User: The target is an acyl carrier protein from Flavobacteriaceae: MKDKIAQFIIEHLANETLATIDGNEDLLGNGIIDSLGMMQLINYIENEAGIQIPPQDMVLENFMTIENMMAYITSSKEHKTRPQ

The starting binder is a nanobody: QVQLVESGGGLVRTGGSLRLSCAASGSTSDIGFTKWYRQAPGLQREWIATIYSKDRIKYASSVEGRFTGSRENEETVYLYLNNLEPEDTAVYYCEVIGRRLFGSYWGQGTQVTVSS

This is the structural model for those sequences.
């Protein structure tokens, strides 16, 4: 999943040509993508991971970096499979 | 609904200094972080700094060591421009990225003119 997110950013969203993206790079703060690009990325993640991301979860803490996104996806899937 | 006003620009001689400010109003609890850009006549807008917090600031290499950002509080950030050169002449803009839904808010800009 992590590699798919990175590749989607490089191919479709990045404001410049990149070979790779560090999983801890700040995508919005470093100008890799803009706010529209972030919303497109969230839509991509929903489709690829088979999850729905509610607006209350669309916050910088969850989506600033690829590593943040991976943690969110994992947590979202755990709640589906383990009742609280 | 964040409104931004940049200020502190003006005319200064080579080697001079200025302090720019970016003042936010409206729903300021939504501010995630603030970015500074500049645009010289006929050029594309250039990123120059990102201010995440009082202690975490990132600079473009073109201005590192000469420009210093700071966050005064949730609503106000500064950009200190030192050792100014004519090529620093531009309109300086701040952008706020919202914490929720990643909103992008821009000010109208403040002119900095550096004379030789």
């Amino acid at each position: 999943m992590k590699d798919k997110i990175a590749q989607f950013i490089i191919e479709h969203l990045a404001n410049e040509t990149l070979a790779t993206i560090d999983g801890n790079e700040d995508l919005l703060g470093n100008g890799i993508i803009d706010s529209l690009g972030m919303m497109q990325l969230i839509n991509y993640i929903e489709n690829e991971a088979g999850i729905q991301i509610p607006p209350q979860d669309m916050v910088l803490e969850n989506f600033m970096t690829i590593e943040n996104m991976m943690a969110y996806i994992t947590s979202s899937k755990e709640h589906k499979t383990r009742p609280q | 609904q964040v409104q931004l006003v940049e200020s502190g620009g003006g005319l200064v001689r080579t080697g001079g200094s200025l302090r720019l400010s970016c003042a936010a109003s409206g729903s300021t609890s939504d501010i995630g972080f603030t970015k500074w850009y500049r645009q010289a006549p006929g050029l594309q807008r250039e990123w120059i700094a990102t201010i995440y917090s009082k202690d975490r600031i990132k600079y473009a290499s073109s201005v590192e060591g000469r420009f210093t950002g700071s966050r005064e509080n949730e609503e106000t950030v500064y950009l200190y421009l030192n050792n100014l050169e004519p090529e620093d002449t531009a309109v300086y803009y701040c952008e706020v990225i919202g914490r929720r839904l990643f909103g992008s808010y821009w000010g109208q800009g403040t002119q900095v003119t550096v004379s030789s």

What is the site like?

Expert: It is part helix, part loop. Target residues L28, G29, N30, S35, L36, M38, M39, I42, L60 and F63 lie in helices, and N15, D26, G31, I33, D34, M58 and V59 in loops, so hydrophobic side chains sit beside polar and acidic ones. Numbering runs sequentially along each chain, without an antibody scheme. All structures and outcomes here come from computational prediction, with nothing measured in a lab.

User: What do L101F and F102G do together in the binder's CDR3 loop?

Expert: This variant is predicted to bind more weakly than the starting design, which remains the current lead. The pair moves an aromatic ring one place along the loop and leaves a flexible glycine behind. Neither design has a reliable pose on the target, so contacts cannot explain the difference.

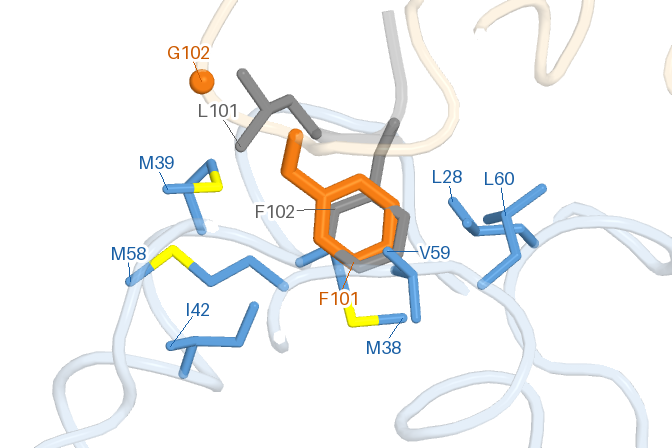
L101F and F102G near target L28, M38, M39 and L60, with old side chains gray, new ones orange and target residues blue. Here and below, any dashes link polar atoms that lie close in one sampled model; a bond that most other predictions lack is treated as absent in the text.

User: And F33R, in CDR1?

Expert: Predicted binding is weaker, so the binder keeps F33. A charged side chain in place of the ring may remove useful hydrophobic surface, but there is still no dependable pose to check that against.

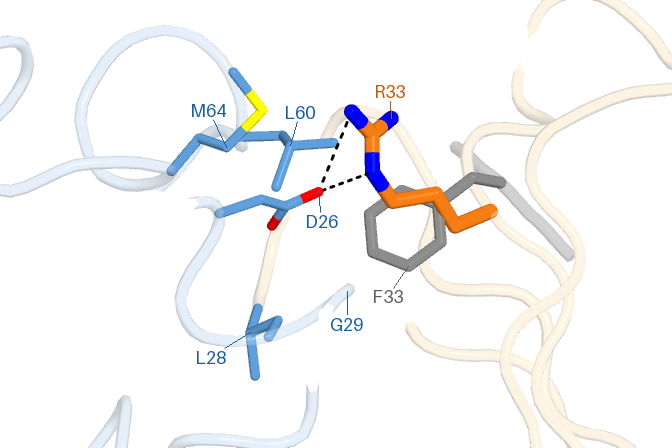
F33R with target D26, L28, G29, L60 and M64.

User: What about F102N with S104G, in CDR3?

Expert: This variant is predicted to bind far more tightly, and it becomes the current lead. A well-defined pose emerges, in which binder G104 makes a backbone hydrogen bond to target S35 and binder N102 grazes target M39. Shedding the ring or gaining glycine's flexibility may let the loop settle, though neither mutation can be credited separately.

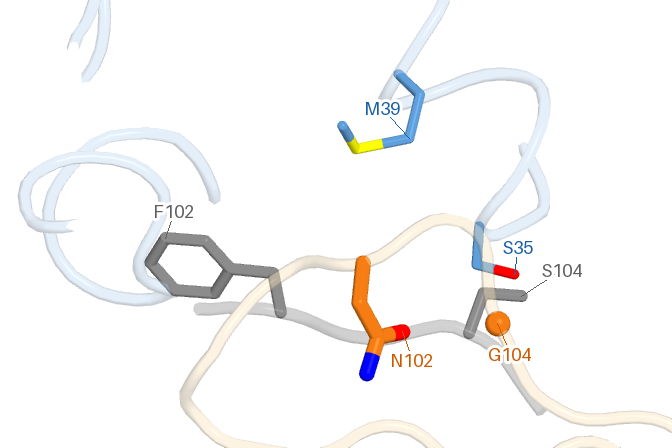
F102N and S104G beside target S35 and M39, with the old binder laid onto the new pose.

User: How does G103E fare, between those two positions?

Expert: It is predicted to bind more weakly than the current lead. Binder G103 makes a backbone hydrogen bond to target S35, whereas glutamate finds no lasting contact. Elsewhere, binder R99 and N102 gain packing against target E61 and M39 respectively, and binder W106 gains a hydrogen bond to target S35, apparently without compensating. G103 stays.

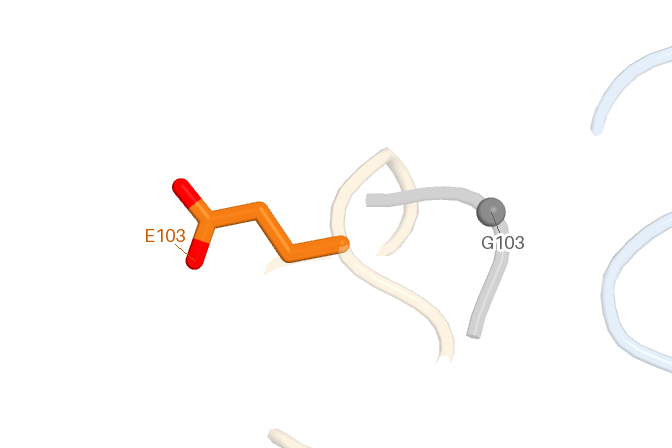
G103E, with the old binder laid onto the new pose.

User: What happens with L101V?

Expert: Much weaker binding is predicted. Binder L101 nestles among target M38, M58, V59, L60 and F63, and its backbone hydrogen-bonds to that of M58. With valine, the pose becomes uncertain. Valine is also hydrophobic, but it is shorter and branches next to the backbone, so it probably cannot fill this patch as leucine does.

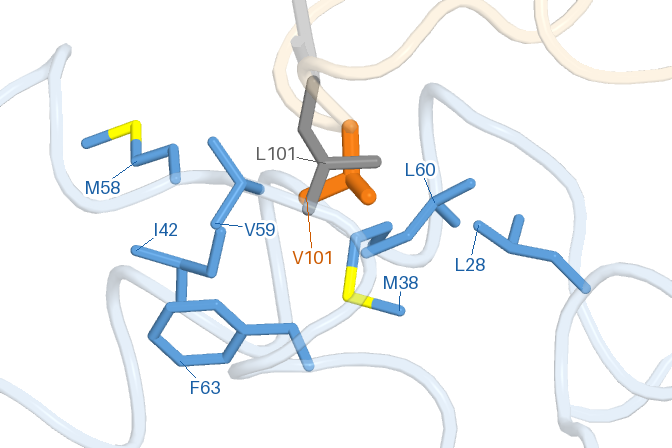
L101V among target M38, M58, V59, L60 and F63.

User: And L101R together with D30N, in CDR1?

Expert: The pair is predicted to bind far more weakly, and no clear pose survives. Binder D30 has no stable target contact to lose, while L101R puts a charge where leucine meets the hydrophobic patch. That makes arginine the likelier cause, although this variant does not isolate it.

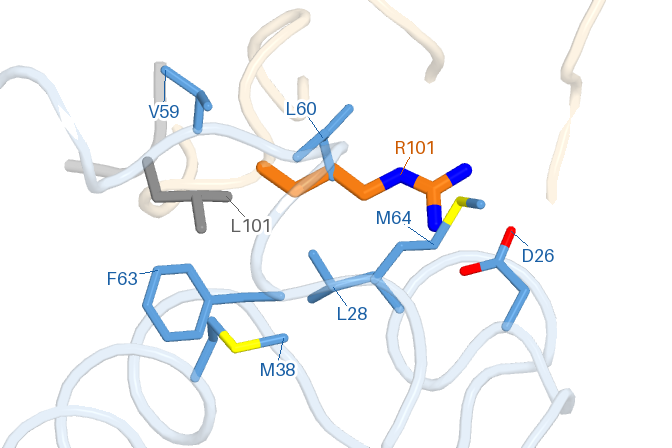
L101R near target M38, V59, L60 and F63, with the variant laid onto the earlier design's pose.

User: What does T50I do in CDR2?

Expert: It weakens predicted binding sharply. Binder T50 rests against target G29 and hydrogen-bonds to its backbone, while the isoleucine variant cannot be placed reliably. Isoleucine has no hydroxyl and is larger, so it may both forfeit the bond and crowd a close approach to the target's main chain.

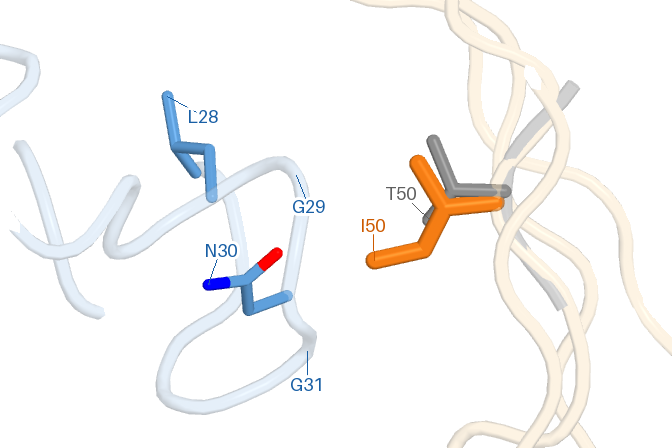
T50I near target L28, G29, N30 and G31, with the variant laid onto the earlier design's pose.

User: How about R100L, in CDR3?

Expert: This variant is predicted to bind much more weakly. Binder R100 only brushes target M58 and V59, yet with leucine the complex loses its defined pose. Such light contacts do not explain so large an effect. Arginine might support the loop's shape or offer a favorable charge near an acidic target.

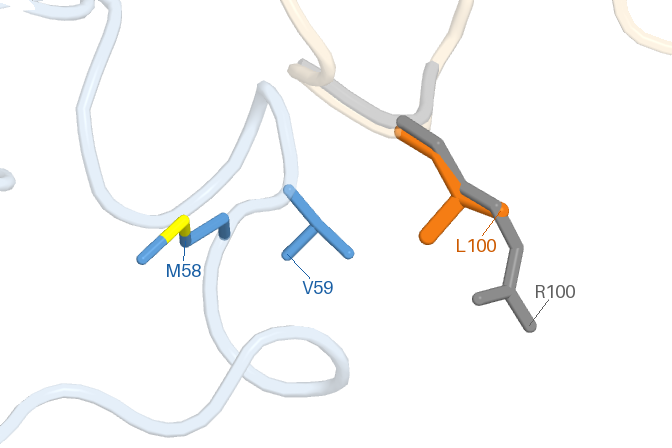
R100L beside target M58 and V59.

User: What does G103N give?

Expert: Predicted binding is about the same, and the current lead keeps glycine. Asparagine trades the backbone hydrogen bond to target S35 for glancing contacts with target S35, L36 and M39. Glycine therefore seems replaceable here, and the earlier trouble with glutamate may reflect its charge or length.

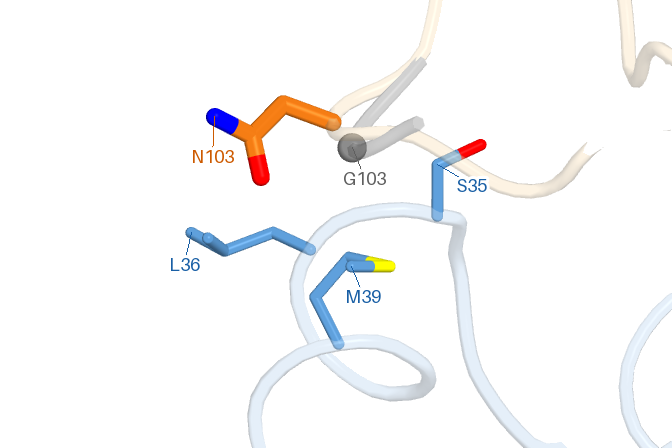
G103N beside target S35, L36 and M39.

User: And Y52R, in CDR2?

Expert: It is predicted to bind about as tightly as the current lead, so Y52 stays. The binder's tyrosine hydrogen-bonds to target D26 and lies against target G29, while arginine forms a salt bridge with D26. These look like comparable ways of engaging the same carboxylate.

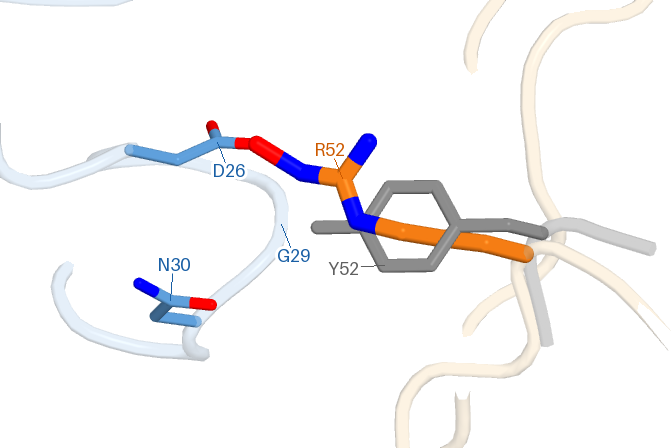
Y52R with target D26, G29 and N30.

User: What about K35Y in CDR1 with G98S in CDR3?

Expert: Together they are predicted to bind far more weakly. Binder K35 lies along target L28 and hydrogen-bonds to the backbones of target L28 and I33, whereas binder G98 just skims target L60. The variant has no trustworthy pose. A rigid tyrosine probably cannot reproduce the way lysine's amino group reaches backbone carbonyls, but serine may also contribute to the loss.

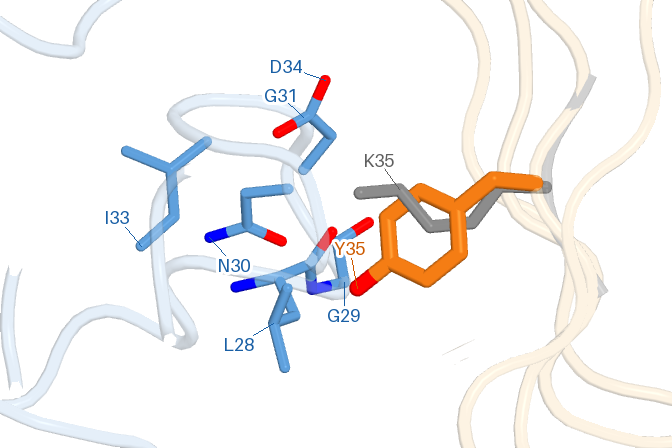
K35Y near target L28, G31, I33 and D34, with the variant laid onto the earlier design's pose.

User: What does G98I do by itself?

Expert: Tighter binding is predicted, and G98I joins F102N and S104G in the current lead. The contacts do not account for it. Isoleucine gives up glycine's faint touch on target L60 without finding a steady partner, binder L101 loses its packing against target M38, and binder G103 loses its hydrogen bond to target S35. One possibility is that a side chain here restricts CDR3 to more useful shapes.

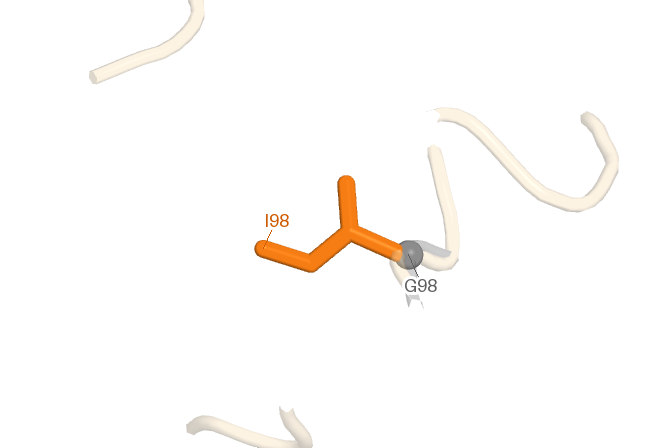
G98I in the binder, with no target residue close enough to be drawn.

User: How do T50S and N102F fare together?

Expert: They are predicted to bind much more weakly than the current lead. Binder T50 hydrogen-bonds to and sits against target G29, and binder N102 lightly touches target M39, but the variant has no settled pose. Serine keeps the hydroxyl and lacks threonine's methyl group, which may matter for fit. Phenylalanine restores the starting design's bulky ring. Either or both could be responsible.

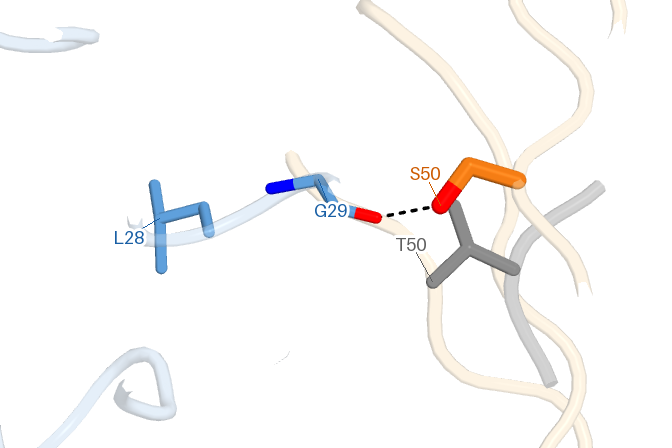
T50S beside target L28 and G29.

User: And N102L alone?

Expert: It is predicted to bind more weakly. The binder's slight contact from N102 to target M39 disappears, and leucine makes no consistent contact of its own. Since the two side chains are similar in size, this position may prefer a polar residue despite the nearby methionine.

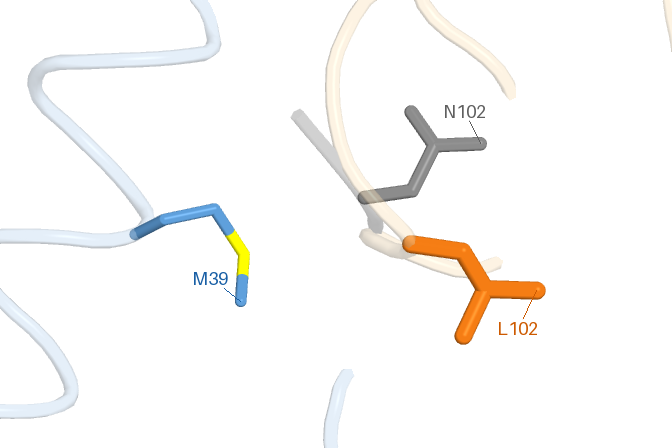
N102L beside target M39.

User: What happens with K35R and R100Y?

Expert: Predicted binding is far weaker. Binder R35 preserves lysine's hydrogen bonds to the backbones of target L28 and I33, along with its packing against L28. Binder Y100 leans on target Q56 and V59, where R100 only grazes P55, Q56, M58 and V59. These contacts leave the loss unexplained. Both variants that replace R100 fare badly, which hints at a role for it, but K35R cannot be cleared.

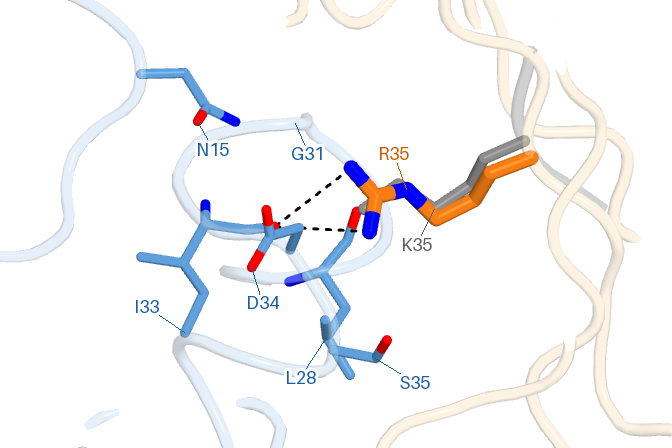
K35R with target N15, L28, I33, D34 and S35.

User: What about I98M?

Expert: This variant is predicted to bind more tightly and takes over as the current lead. Methionine lightly touches target L60, where isoleucine has no steady contact. Binder I97 gains packing against target S35, binder L101 regains target M38, and binder G103 recovers its backbone hydrogen bond to S35, although binder R99 stops packing against target V59. An unbranched, flexible side chain may support the loop while letting its neighbors seat better.

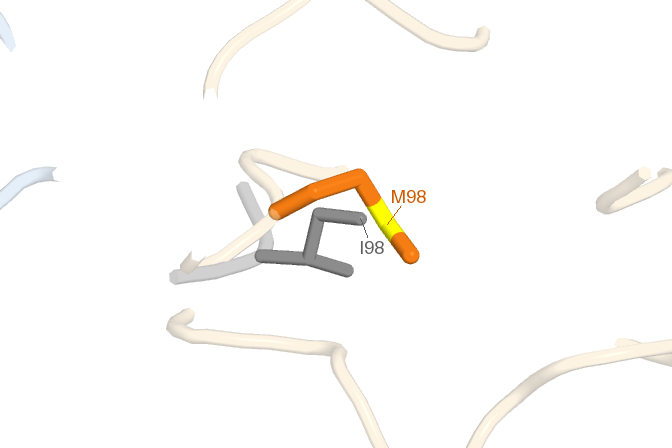
I98M in the binder, with no target residue near enough to be shown.

User: How does Y52V compare?

Expert: Weaker binding is predicted. Valine keeps neither tyrosine's hydrogen bond to target D26 nor its contact with target G29, and binder K35 also loses its packing against target L28. Given that arginine is tolerated, position 52 appears to need a long side chain that can donate a hydrogen bond to D26.

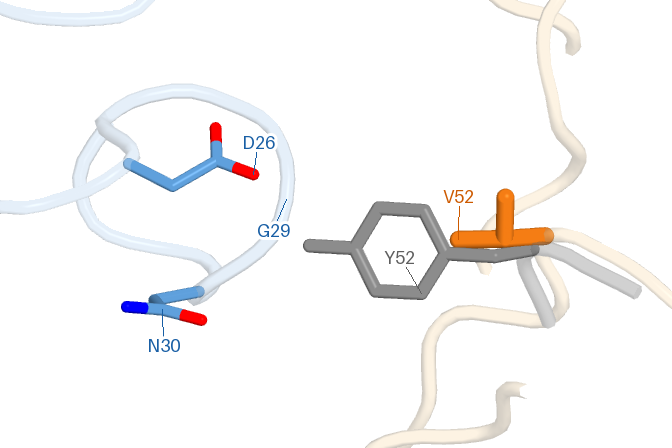
Y52V with target D26, G29 and N30.

User: And N102F on its own?

Expert: It is predicted to bind more weakly, so N102 stays. Asparagine brushes target S35 and M39, phenylalanine brushes only M39, and binder G103 loses its backbone hydrogen bond to S35. The ring may disturb the neighboring backbone. The drop is smaller than with T50S and N102F together, which suggests that serine also carries a cost, although those variants differ at position 98 too.

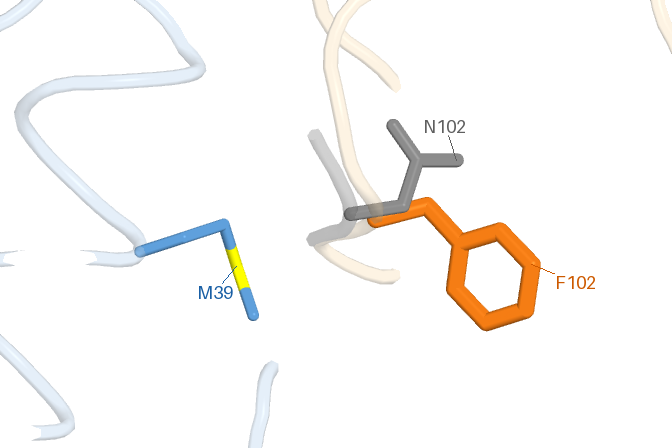
N102F beside target M39.

User: What does I57L do in CDR2?

Expert: It leaves predicted binding essentially unchanged, and the current lead keeps I57. Neither side chain makes sustained contact with the target, which fits a neutral exchange between similar hydrophobic residues.

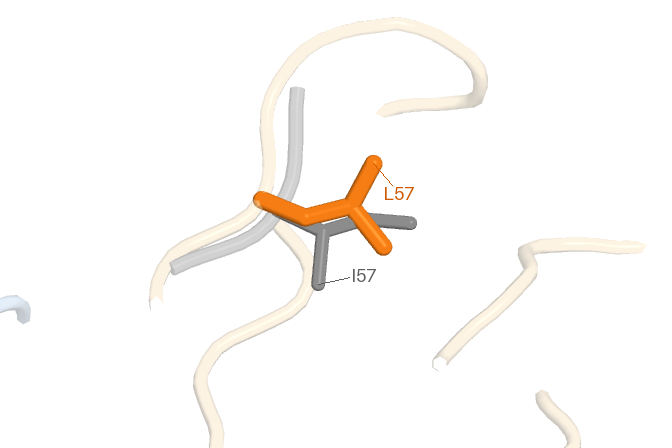
I57L in the binder, with no target residue close enough to be drawn.

User: Which design is best overall?

Expert: It is the one carrying G98M, F102N and S104G relative to the start: QVQLVESGGGLVRTGGSLRLSCAASGSTSDIGFTKWYRQAPGLQREWIATIYSKDRIKYASSVEGRFTGSRENEETVYLYLNNLEPEDTAVYYCEVIMRRLNGGYWGQGTQVTVSS

It is predicted to bind far more tightly than the starting nanobody, and its interface is modelled with confidence.

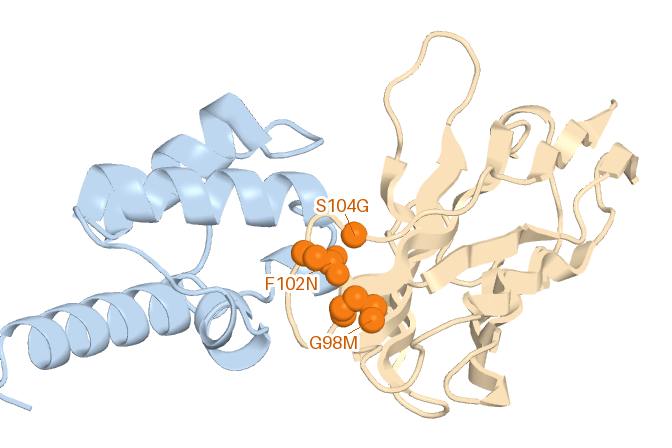
The whole final complex, with the target pale blue, the binder pale orange and the side chains that differ from the start as orange spheres.

User: What does this target want from a binder?

Expert: The predictions favor hydrophobic packing combined with well-placed hydrogen bonds, many to the target's backbone. Binder L101 fills the patch of target M38, M58, V59, L60 and F63, while the backbones of binder R99 and L101 pair with those of target L60 and M58. Binder F33 and I97 both cover target L28 and L60. From the binder's framework, W47 meets target N30 and G31, and W106 meets target D34.

On the polar side, the predictions favor binder K35 for the backbones of target L28 and I33, a small hydroxyl-bearing T50 for target G29, and tyrosine or arginine at 52 for target D26. Binder K58 hydrogen-bonds to target N30, and binder E95 and G103 to target S35, though no variant probes K58 or E95.

Within CDR3, they favor methionine at 98, arginine at 100, asparagine at 102 alongside glycine at 104, and glycine or asparagine at 103. Several of these hardly contact the target and may act through loop shape. They disfavor shortening L101 or Y52 to valine, arginine at 33, isoleucine at 50, leucine at 100, large hydrophobic side chains at 102 and glutamate at 103.